User: An arginine on a helix of this target, a glyoxalase/bleomycin resistance protein/dioxygenase from Thermomonosporaceae, stands out in a largely acidic site. How does a nanobody engage it and its surroundings?

Target sequence: MTSEIRRTFYPLIATADPDRSMEWLEKAFGFVPREVYRDDSGKIVHAEMGYDTGLFMFGSGVKAKAAVYVAIDDPDAHHDRAKAAGAEIFRELADTDYGSRDYAARDLDGNEWYFGTYRP

Starting nanobody, numbered sequentially like the target: QVQLQESGGGSVQAGGSLRLSCVASGSGLNIHNMDWYRQAPGKQRELVAGITSSGVTVYGDFVKGRFTISRDNAKNTVYLQMDSLKPEDTAVYYCAALLARGSDYTKTYWGHGTQVTVSS

Folding the sequences together gives this model.
């Protein structure tokens, strides 16, 4: 089955060190590198990571901390891995009134990631 | 259908070693993370170790350098070398893989578990 997924919104994620951020985000949250462009010195000038149909980019010079909701199927395992990777869990894993099982964590740069089983 | 099959469990004396293996089988697998969890009777499941497709590892705090996770991407296989085993390591060990099949959403698949028993 072939489907074209066309995206319009792309979060810009603050990072002090895109190489370190990409490694940690894969380790902690299971995000996968999609595009990485480097200059002649090997410095990342553009990078993208994905999860399912979602895609985000690292923004050069972006200071604002992002807040992103990510739909996932197994929040318990996802939470346990994030915790072991050293993520700051700022919202404890729990069932919500609206039928989602959620938790939330901060990454190394203070961006907020909300994980849950609810799919809009 | 996706299947995860653990092997290598058994009984050992304290201080001994075991090597666990887990093979993921199925068509169209796009495997991101492969992890080991454990659960003892009356206790919550806990992450032992995890490894990304690029080889980045995470370990539970209790491991303290005694276990080593590794992965053979060509065989869709993850290994857990368990050294300096203690009676507290007695548990059922579960393989878990974060993967997508074809156009399906990424989800966590679980094996049936393999028993590890460490005698004092």
């Amino acid at each position: 089955m072939t489907s074209e997924i066309r995206r319009t919104f792309y979060p810009l994620i603050a990072t002090a060190d895109p190489d370190r951020s990409m490694e940690w985000l894969e380790k902690a949250f299971g995000f996968v590198p999609r595009e990485v462009y480097r200059d002649d010195s090997g410095k990342i000038v553009h990078a993208e990571m994905g999860y399912d149909t979602g895609l985000f980019m690292f923004g050069s010079g972006v200071k604002a901390k992002a807040a992103v909701y990510v739909a996932i199927d197994d929040p318990d395992a996802h939470h346990d891995r994030a915790k072991a990777a050293g993520a700051e869990i700022f919202r404890e894993l729990a069932d919500t009134d609206y039928g989602s099982r959620d938790y939330a964590a901060r990454d190394l740069d203070g961006n907020e990631w909300y994980f849950g089983t609810y799919r809009p | 259908q996706v299947q995860l099959q653990e092997s290598g469990g058994g009984s050992v004396q304290a201080g001994g070693s075991l090597r666990l293996s887990c093979v993921a089988s199925g068509s169209g697998l796009n495997i991101h993370n492969m992890d080991w969890y454990r659960q003892a009777p009356g206790k919550q499941r806990e992450l032992v170790a995890g490894i990304t497709s690029s080889g980045v590892t995470v370990y539970g705090d209790f491991v303290k350098g005694r276990f080593t996770i590794s992965r053979d991407n060509a065989k869709n296989t993850v290994y857990l070398q368990m050294d300096s085993l203690k009676p507290e390591d007695t548990a059922v060990y579960y393989c878990a893989a974060l993967l997508a099949r074809g156009s399906d959403y990424t989800k966590t698949y679980w094996g049936h578990g393999t028993q590890v028993t460490v005698s004092s």

Reply: The target's Arg81 forms a salt bridge with the binder's Asp35. CDR2 lies against the target helix bearing Glu23, Glu26 and Lys27, while CDR3 reaches the target's loop residues Asp52, Asp73 and Asp74. All structures and effects here come from comparing computed models, not from measurement.

User: What happens in a trial of H32G with S53R?

Reply: His32 in CDR1 rests on the target's Val32, and Ser53 in CDR2 grazes its Glu26. The modelled interface deteriorates. Gly32 makes no lasting contact, and Arg53 only brushes those target residues. Losing the histidine ring may remove useful packing, though either mutation could be responsible.

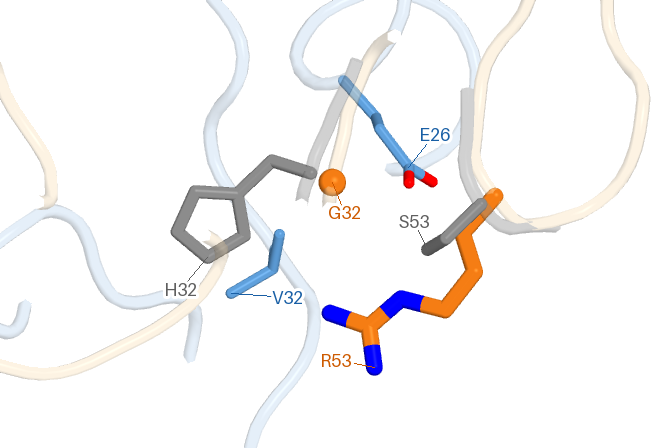
H32G and S53R near the target's Glu26 and Val32, with old side chains gray, new ones orange and target residues blue. Throughout, dashed lines are the polar contacts of just the one model drawn; only those that persist from model to model count as bonds in the text.

User: And I51K?

Reply: Ile51 in CDR2 lightly touches the target's Arg81. The variant is far less likely to bind, by the model, which cannot place it reliably. A positive charge near that arginine, or disturbed packing within the nanobody, might explain this.

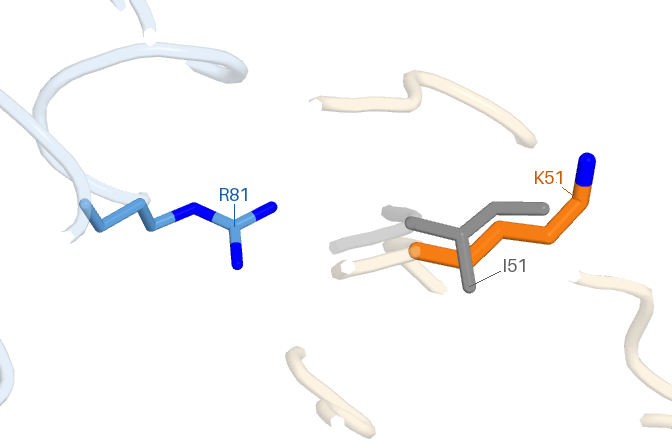
I51K beside the target's Arg81.

User: What about N33D with Y105R?

Reply: Asn33 in CDR1 lies against the target's Arg81, and Tyr105 in CDR3 against its Asp52 and Arg119. The pair is predicted to be very damaging. Both new charges look complementary to nearby target residues, but no dependable pose emerges to show what goes amiss.

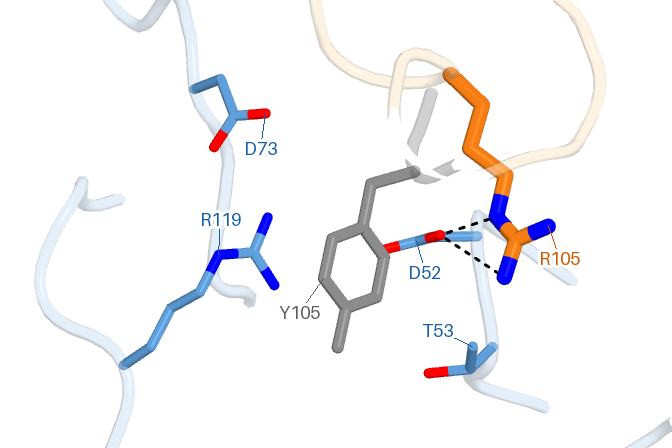
Y105R with the target's Asp52, Thr53, Asp73 and Arg119.

User: How do T57D and K107R fare?

Reply: Thr57 in CDR2 skims the target's Lys27, and Lys107 in CDR3 leans on its Asp73. This is expected to be a weaker binder. Its placement is uncertain, so contacts offer no explanation.

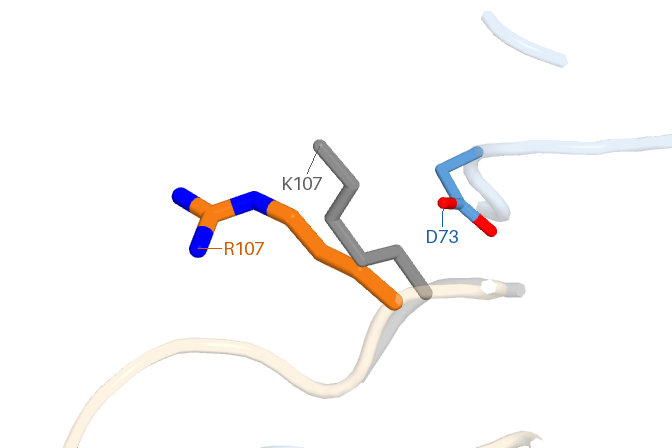
K107R next to the target's Asp73.

User: Suppose K107N is paired with Y59R?

Reply: Lys107 again starts against the target's Asp73, while Tyr59 in CDR2 just reaches its Ala84. The variant is predicted to bind more weakly, also without a trustworthy pose. Neither trial at position 107 separates that mutation from its partner.

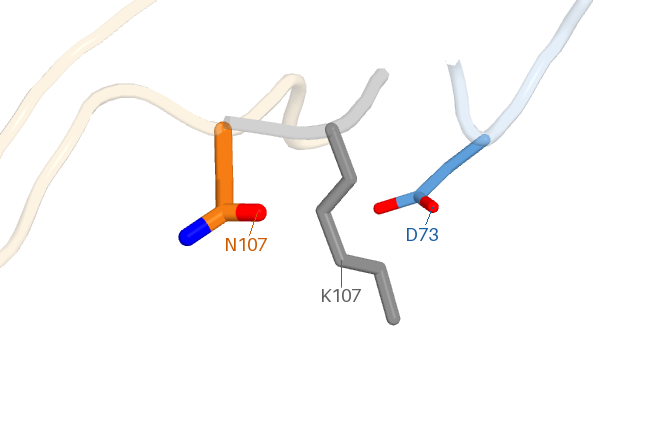
K107N next to the target's Asp73.

User: What does N33L do?

Reply: It replaces the asparagine lying against the target's Arg81. The modelled interface improves, and this becomes the parent sequence. Leu33 touches both Arg81 and the target's Gly30. The binder's His32 gains packing on the target's Glu26 and a hydrogen bond to the Gly30 backbone, although CDR3 loses some packing. Leucine probably suits the nonpolar stem of the arginine and helps seat CDR1.

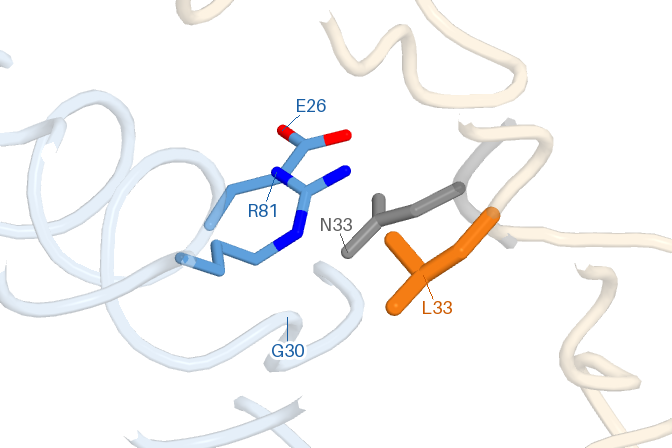
N33L among the target's Glu26, Gly30 and Arg81.

User: And S54G with Y105S?

Reply: Ser54 in CDR2 hydrogen-bonds to the target's Glu26, and Tyr105 lies on its Asp52 and Arg119. Together the mutations are predicted to be advantageous, so both join the parent sequence. Gly54 hardly meets Glu26, and some hydrogen bonds elsewhere disappear, but Ser105 forms one to Asp52. A small hydroxyl side chain may fit that carboxylate better than a bulky ring.

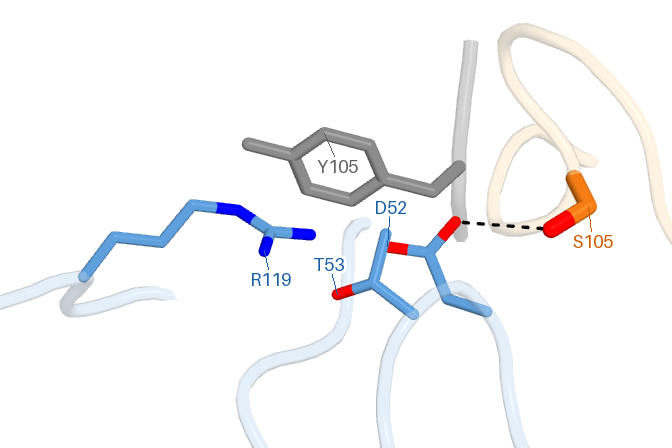
Y105S with the target's Asp52, Thr53 and Arg119.

User: What comes of V56N with S103E?

Reply: Val56 in CDR2 sits against the target's Glu23, Glu26 and Lys27, while Ser103 in CDR3 has no persistent contact. By the model, this variant is less likely to bind. Asn56 loses Glu26, and Glu103 only grazes the target's Asp52. The reduced packing on the helix may be the cost.

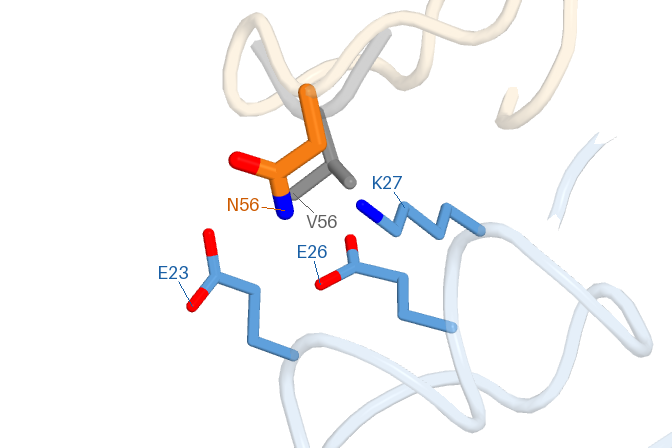
V56N against the target's Glu23, Glu26 and Lys27.

User: And V56N alone?

Reply: Starting from the same valine contacts, the modelled interface deteriorates sharply. Asn56 again keeps the target's Glu23 and Lys27 but loses Glu26, and new hydrogen bonds elsewhere do not compensate. Although these target residues are charged, their carbon stems seem to prefer a nonpolar neighbor.

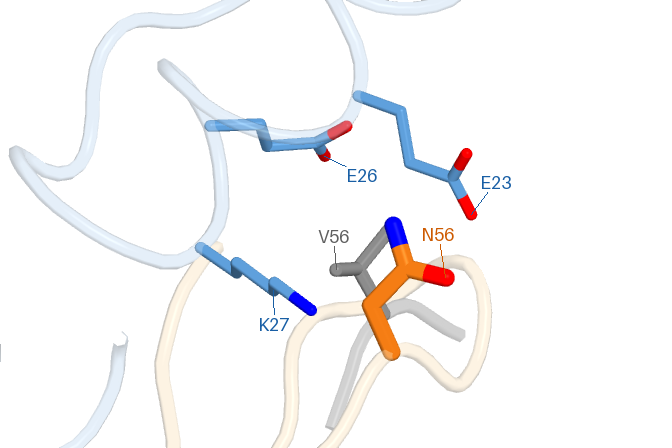
V56N alone, with the target's Glu23, Glu26 and Lys27.

User: What if S103E accompanies S105Y?

Reply: Ser103 has no stable partner, and Ser105 hydrogen-bonds to the target's Asp52. Weaker binding is predicted. Glu103 finds no lasting contact, and Tyr105 merely brushes Asp52, which points tentatively to the lost serine bond.

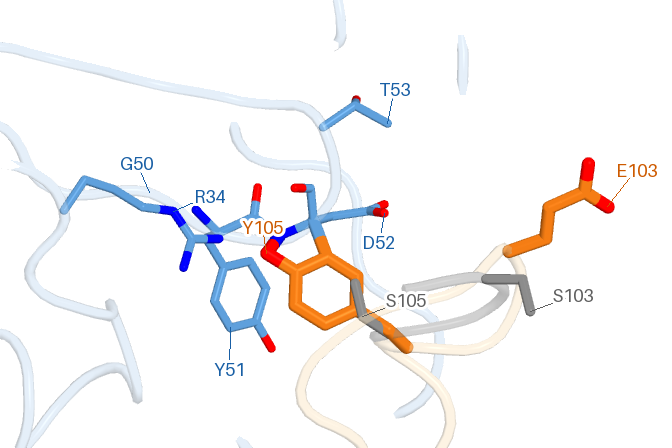
S105Y and S103E near the target's Arg34, Gly50, Tyr51, Asp52 and Thr53.

User: How does S105Y behave by itself?

Reply: It replaces only the serine bonded to the target's Asp52, and is predicted to be damaging. Tyr105 holds no consistent contact. This isolates a preference for serine over tyrosine in this parent sequence, plausibly because its shorter reach puts the hydroxyl at the carboxylate.

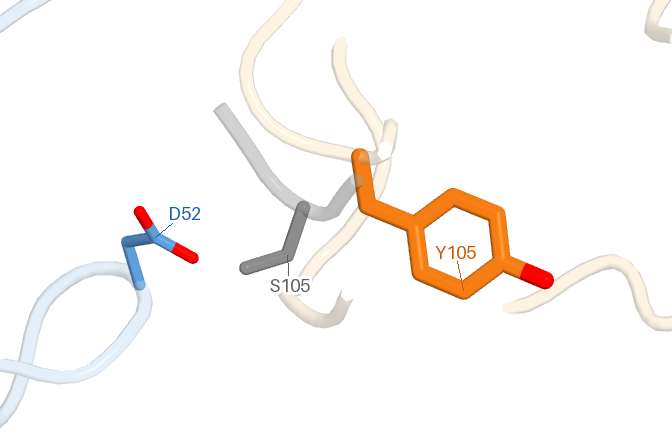
S105Y beside the target's Asp52.

User: What about L33F with A100L?

Reply: Leu33 rests on the target's Gly30 and Arg81, and Ala100 in CDR3 skims its Val32 and Arg34. The result is expected to be a much weaker binder, with no reliable pose. Both side chains grow, so crowding at either position is possible.

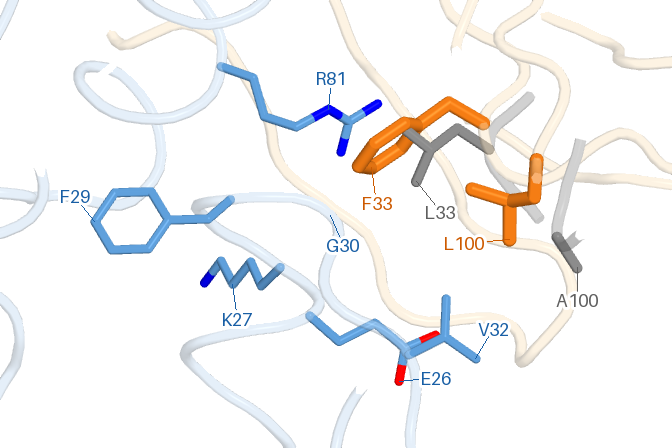
L33F and A100L with the target's Glu26, Lys27, Phe29, Gly30, Val32 and Arg81.

User: And L33S with T106P?

Reply: Leu33 has those same contacts, while Thr106 in CDR3 touches the target's Asp52 and hydrogen-bonds to its Asp73. The modelled interface deteriorates greatly. Ser33 loses Gly30 and scarcely reaches Arg81. Pro106 stays on Asp52 but, lacking a hydroxyl, gives up the Asp73 bond. Either loss could matter.

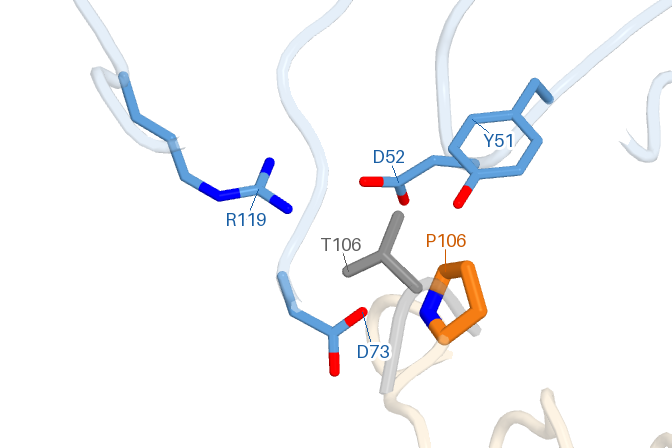
T106P with the target's Tyr51, Asp52, Asp73 and Arg119.

User: How does V58A with R101Q turn out?

Reply: Val58 in CDR2 nestles among the target's Lys27, Arg81, Ala84 and Ala85. Arg101 in CDR3 sits near a like charge, the target's Arg34. This variant is predicted to bind far more weakly. Ala58 retains only Ala84, and Gln101 has no regular partner. Lost packing between the helices probably outweighs any relief from repulsion, though the mutations are not separated.

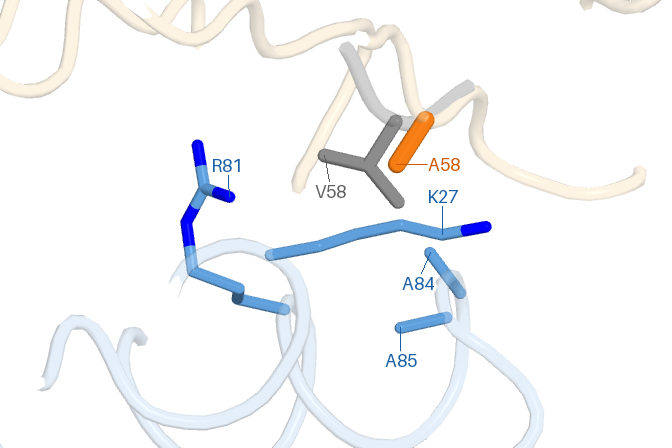
V58A among the target's Lys27, Arg81, Ala84 and Ala85.

User: What happens with L99D and S103E?

Reply: Neither Leu99 nor Ser103, both in CDR3, keeps a contact with the target. The modelled interface improves greatly, and both mutations enter the parent sequence. Asp99 has no lasting target contact either, but Glu103 lies on the target's Thr53. The binder's Ala100 now meets the target's Tyr51, and Ala100 and Gly102 form backbone-to-backbone hydrogen bonds with its Asp52. The pair may favor a loop shape that permits this pairing, but neither mutation can be credited alone.

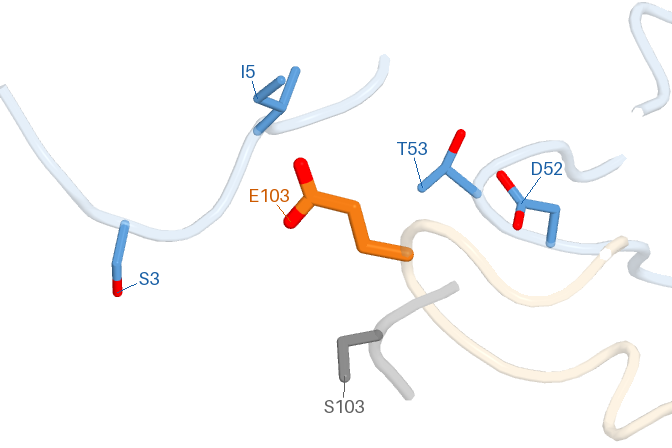
S103E near the target's Ser3, Ile5, Asp52 and Thr53, with the old binder laid onto the new pose.

User: And T52K with G54K?

Reply: Thr52 in CDR2 touches and hydrogen-bonds to the target's Glu26, which Gly54 only grazes. The variant is much less likely to bind, by the model, and has no dependable pose. Lysines might seem to suit a glutamate, but they may be too long for this close approach and would bring positive charge near the target's Lys27.

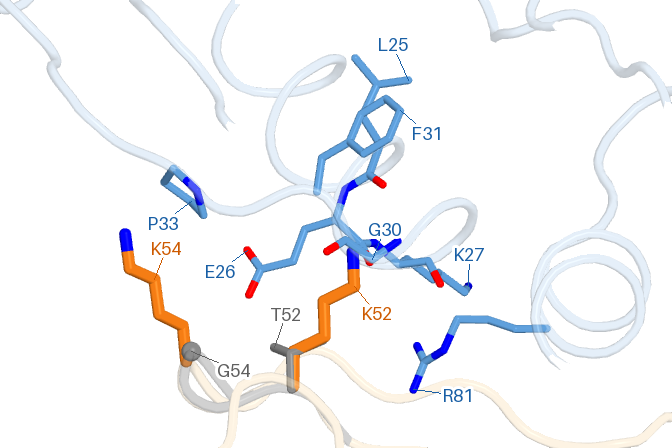
T52K and G54K laid onto the earlier design's pose, with the target's Leu25, Glu26, Lys27, Gly30, Phe31, Pro33 and Arg81.

User: Which design comes out best overall?

Reply: The one carrying N33L, S54G, L99D, S103E and Y105S. It is expected to be a far stronger binder than the start, and its interface is modelled with confidence.

Its sequence: QVQLQESGGGSVQAGGSLRLSCVASGSGLNIHLMDWYRQAPGKQRELVAGITSGGVTVYGDFVKGRFTISRDNAKNTVYLQMDSLKPEDTAVYYCAALDARGEDSTKTYWGHGTQVTVSS

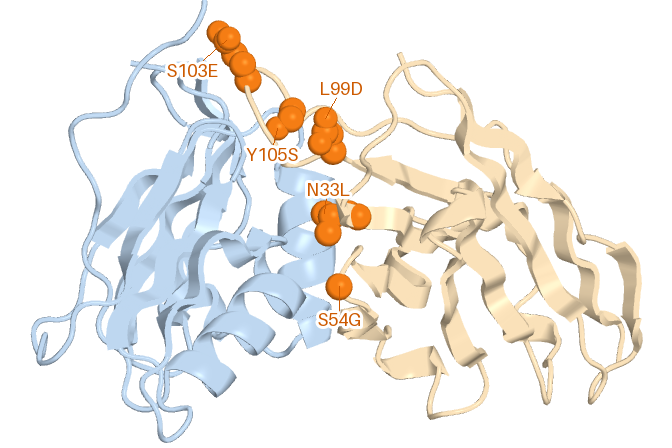
The final complex, with the target pale blue, the binder pale orange and side chains that differ from the start as orange spheres.

User: What does this target want from a binder?

Reply: The predictions favor compact nonpolar side chains against its helices: leucine at binder position 33, and valines at 56 and 58. Single mutations support the first two choices, while the case for 58 rests on a paired trial. In the final model, the binder's Asp35 pairs with the target's Arg81, His32 bonds to the target backbone at Gly30 and Phe31, and Thr52 bonds to its Glu26.

Along the acidic loops, the predictions favor small hydroxyl side chains, with the binder's Ser105, Thr106 and Thr108 bonding to the target's Asp52, Asp73 and Asp74 respectively. They also favor Asp99 with Glu103, a combination that accompanies CDR3 backbone pairing with the target's Asp52.

They disfavor asparagine at binder position 56, tyrosine at 105 and lysine at 51. Paired trials also caution against shrinking 58 or greatly resizing 33. Despite the acidic site, every variant introducing a lysine or arginine is predicted to fare worse, so fit appears to be a better guide here than charge alone.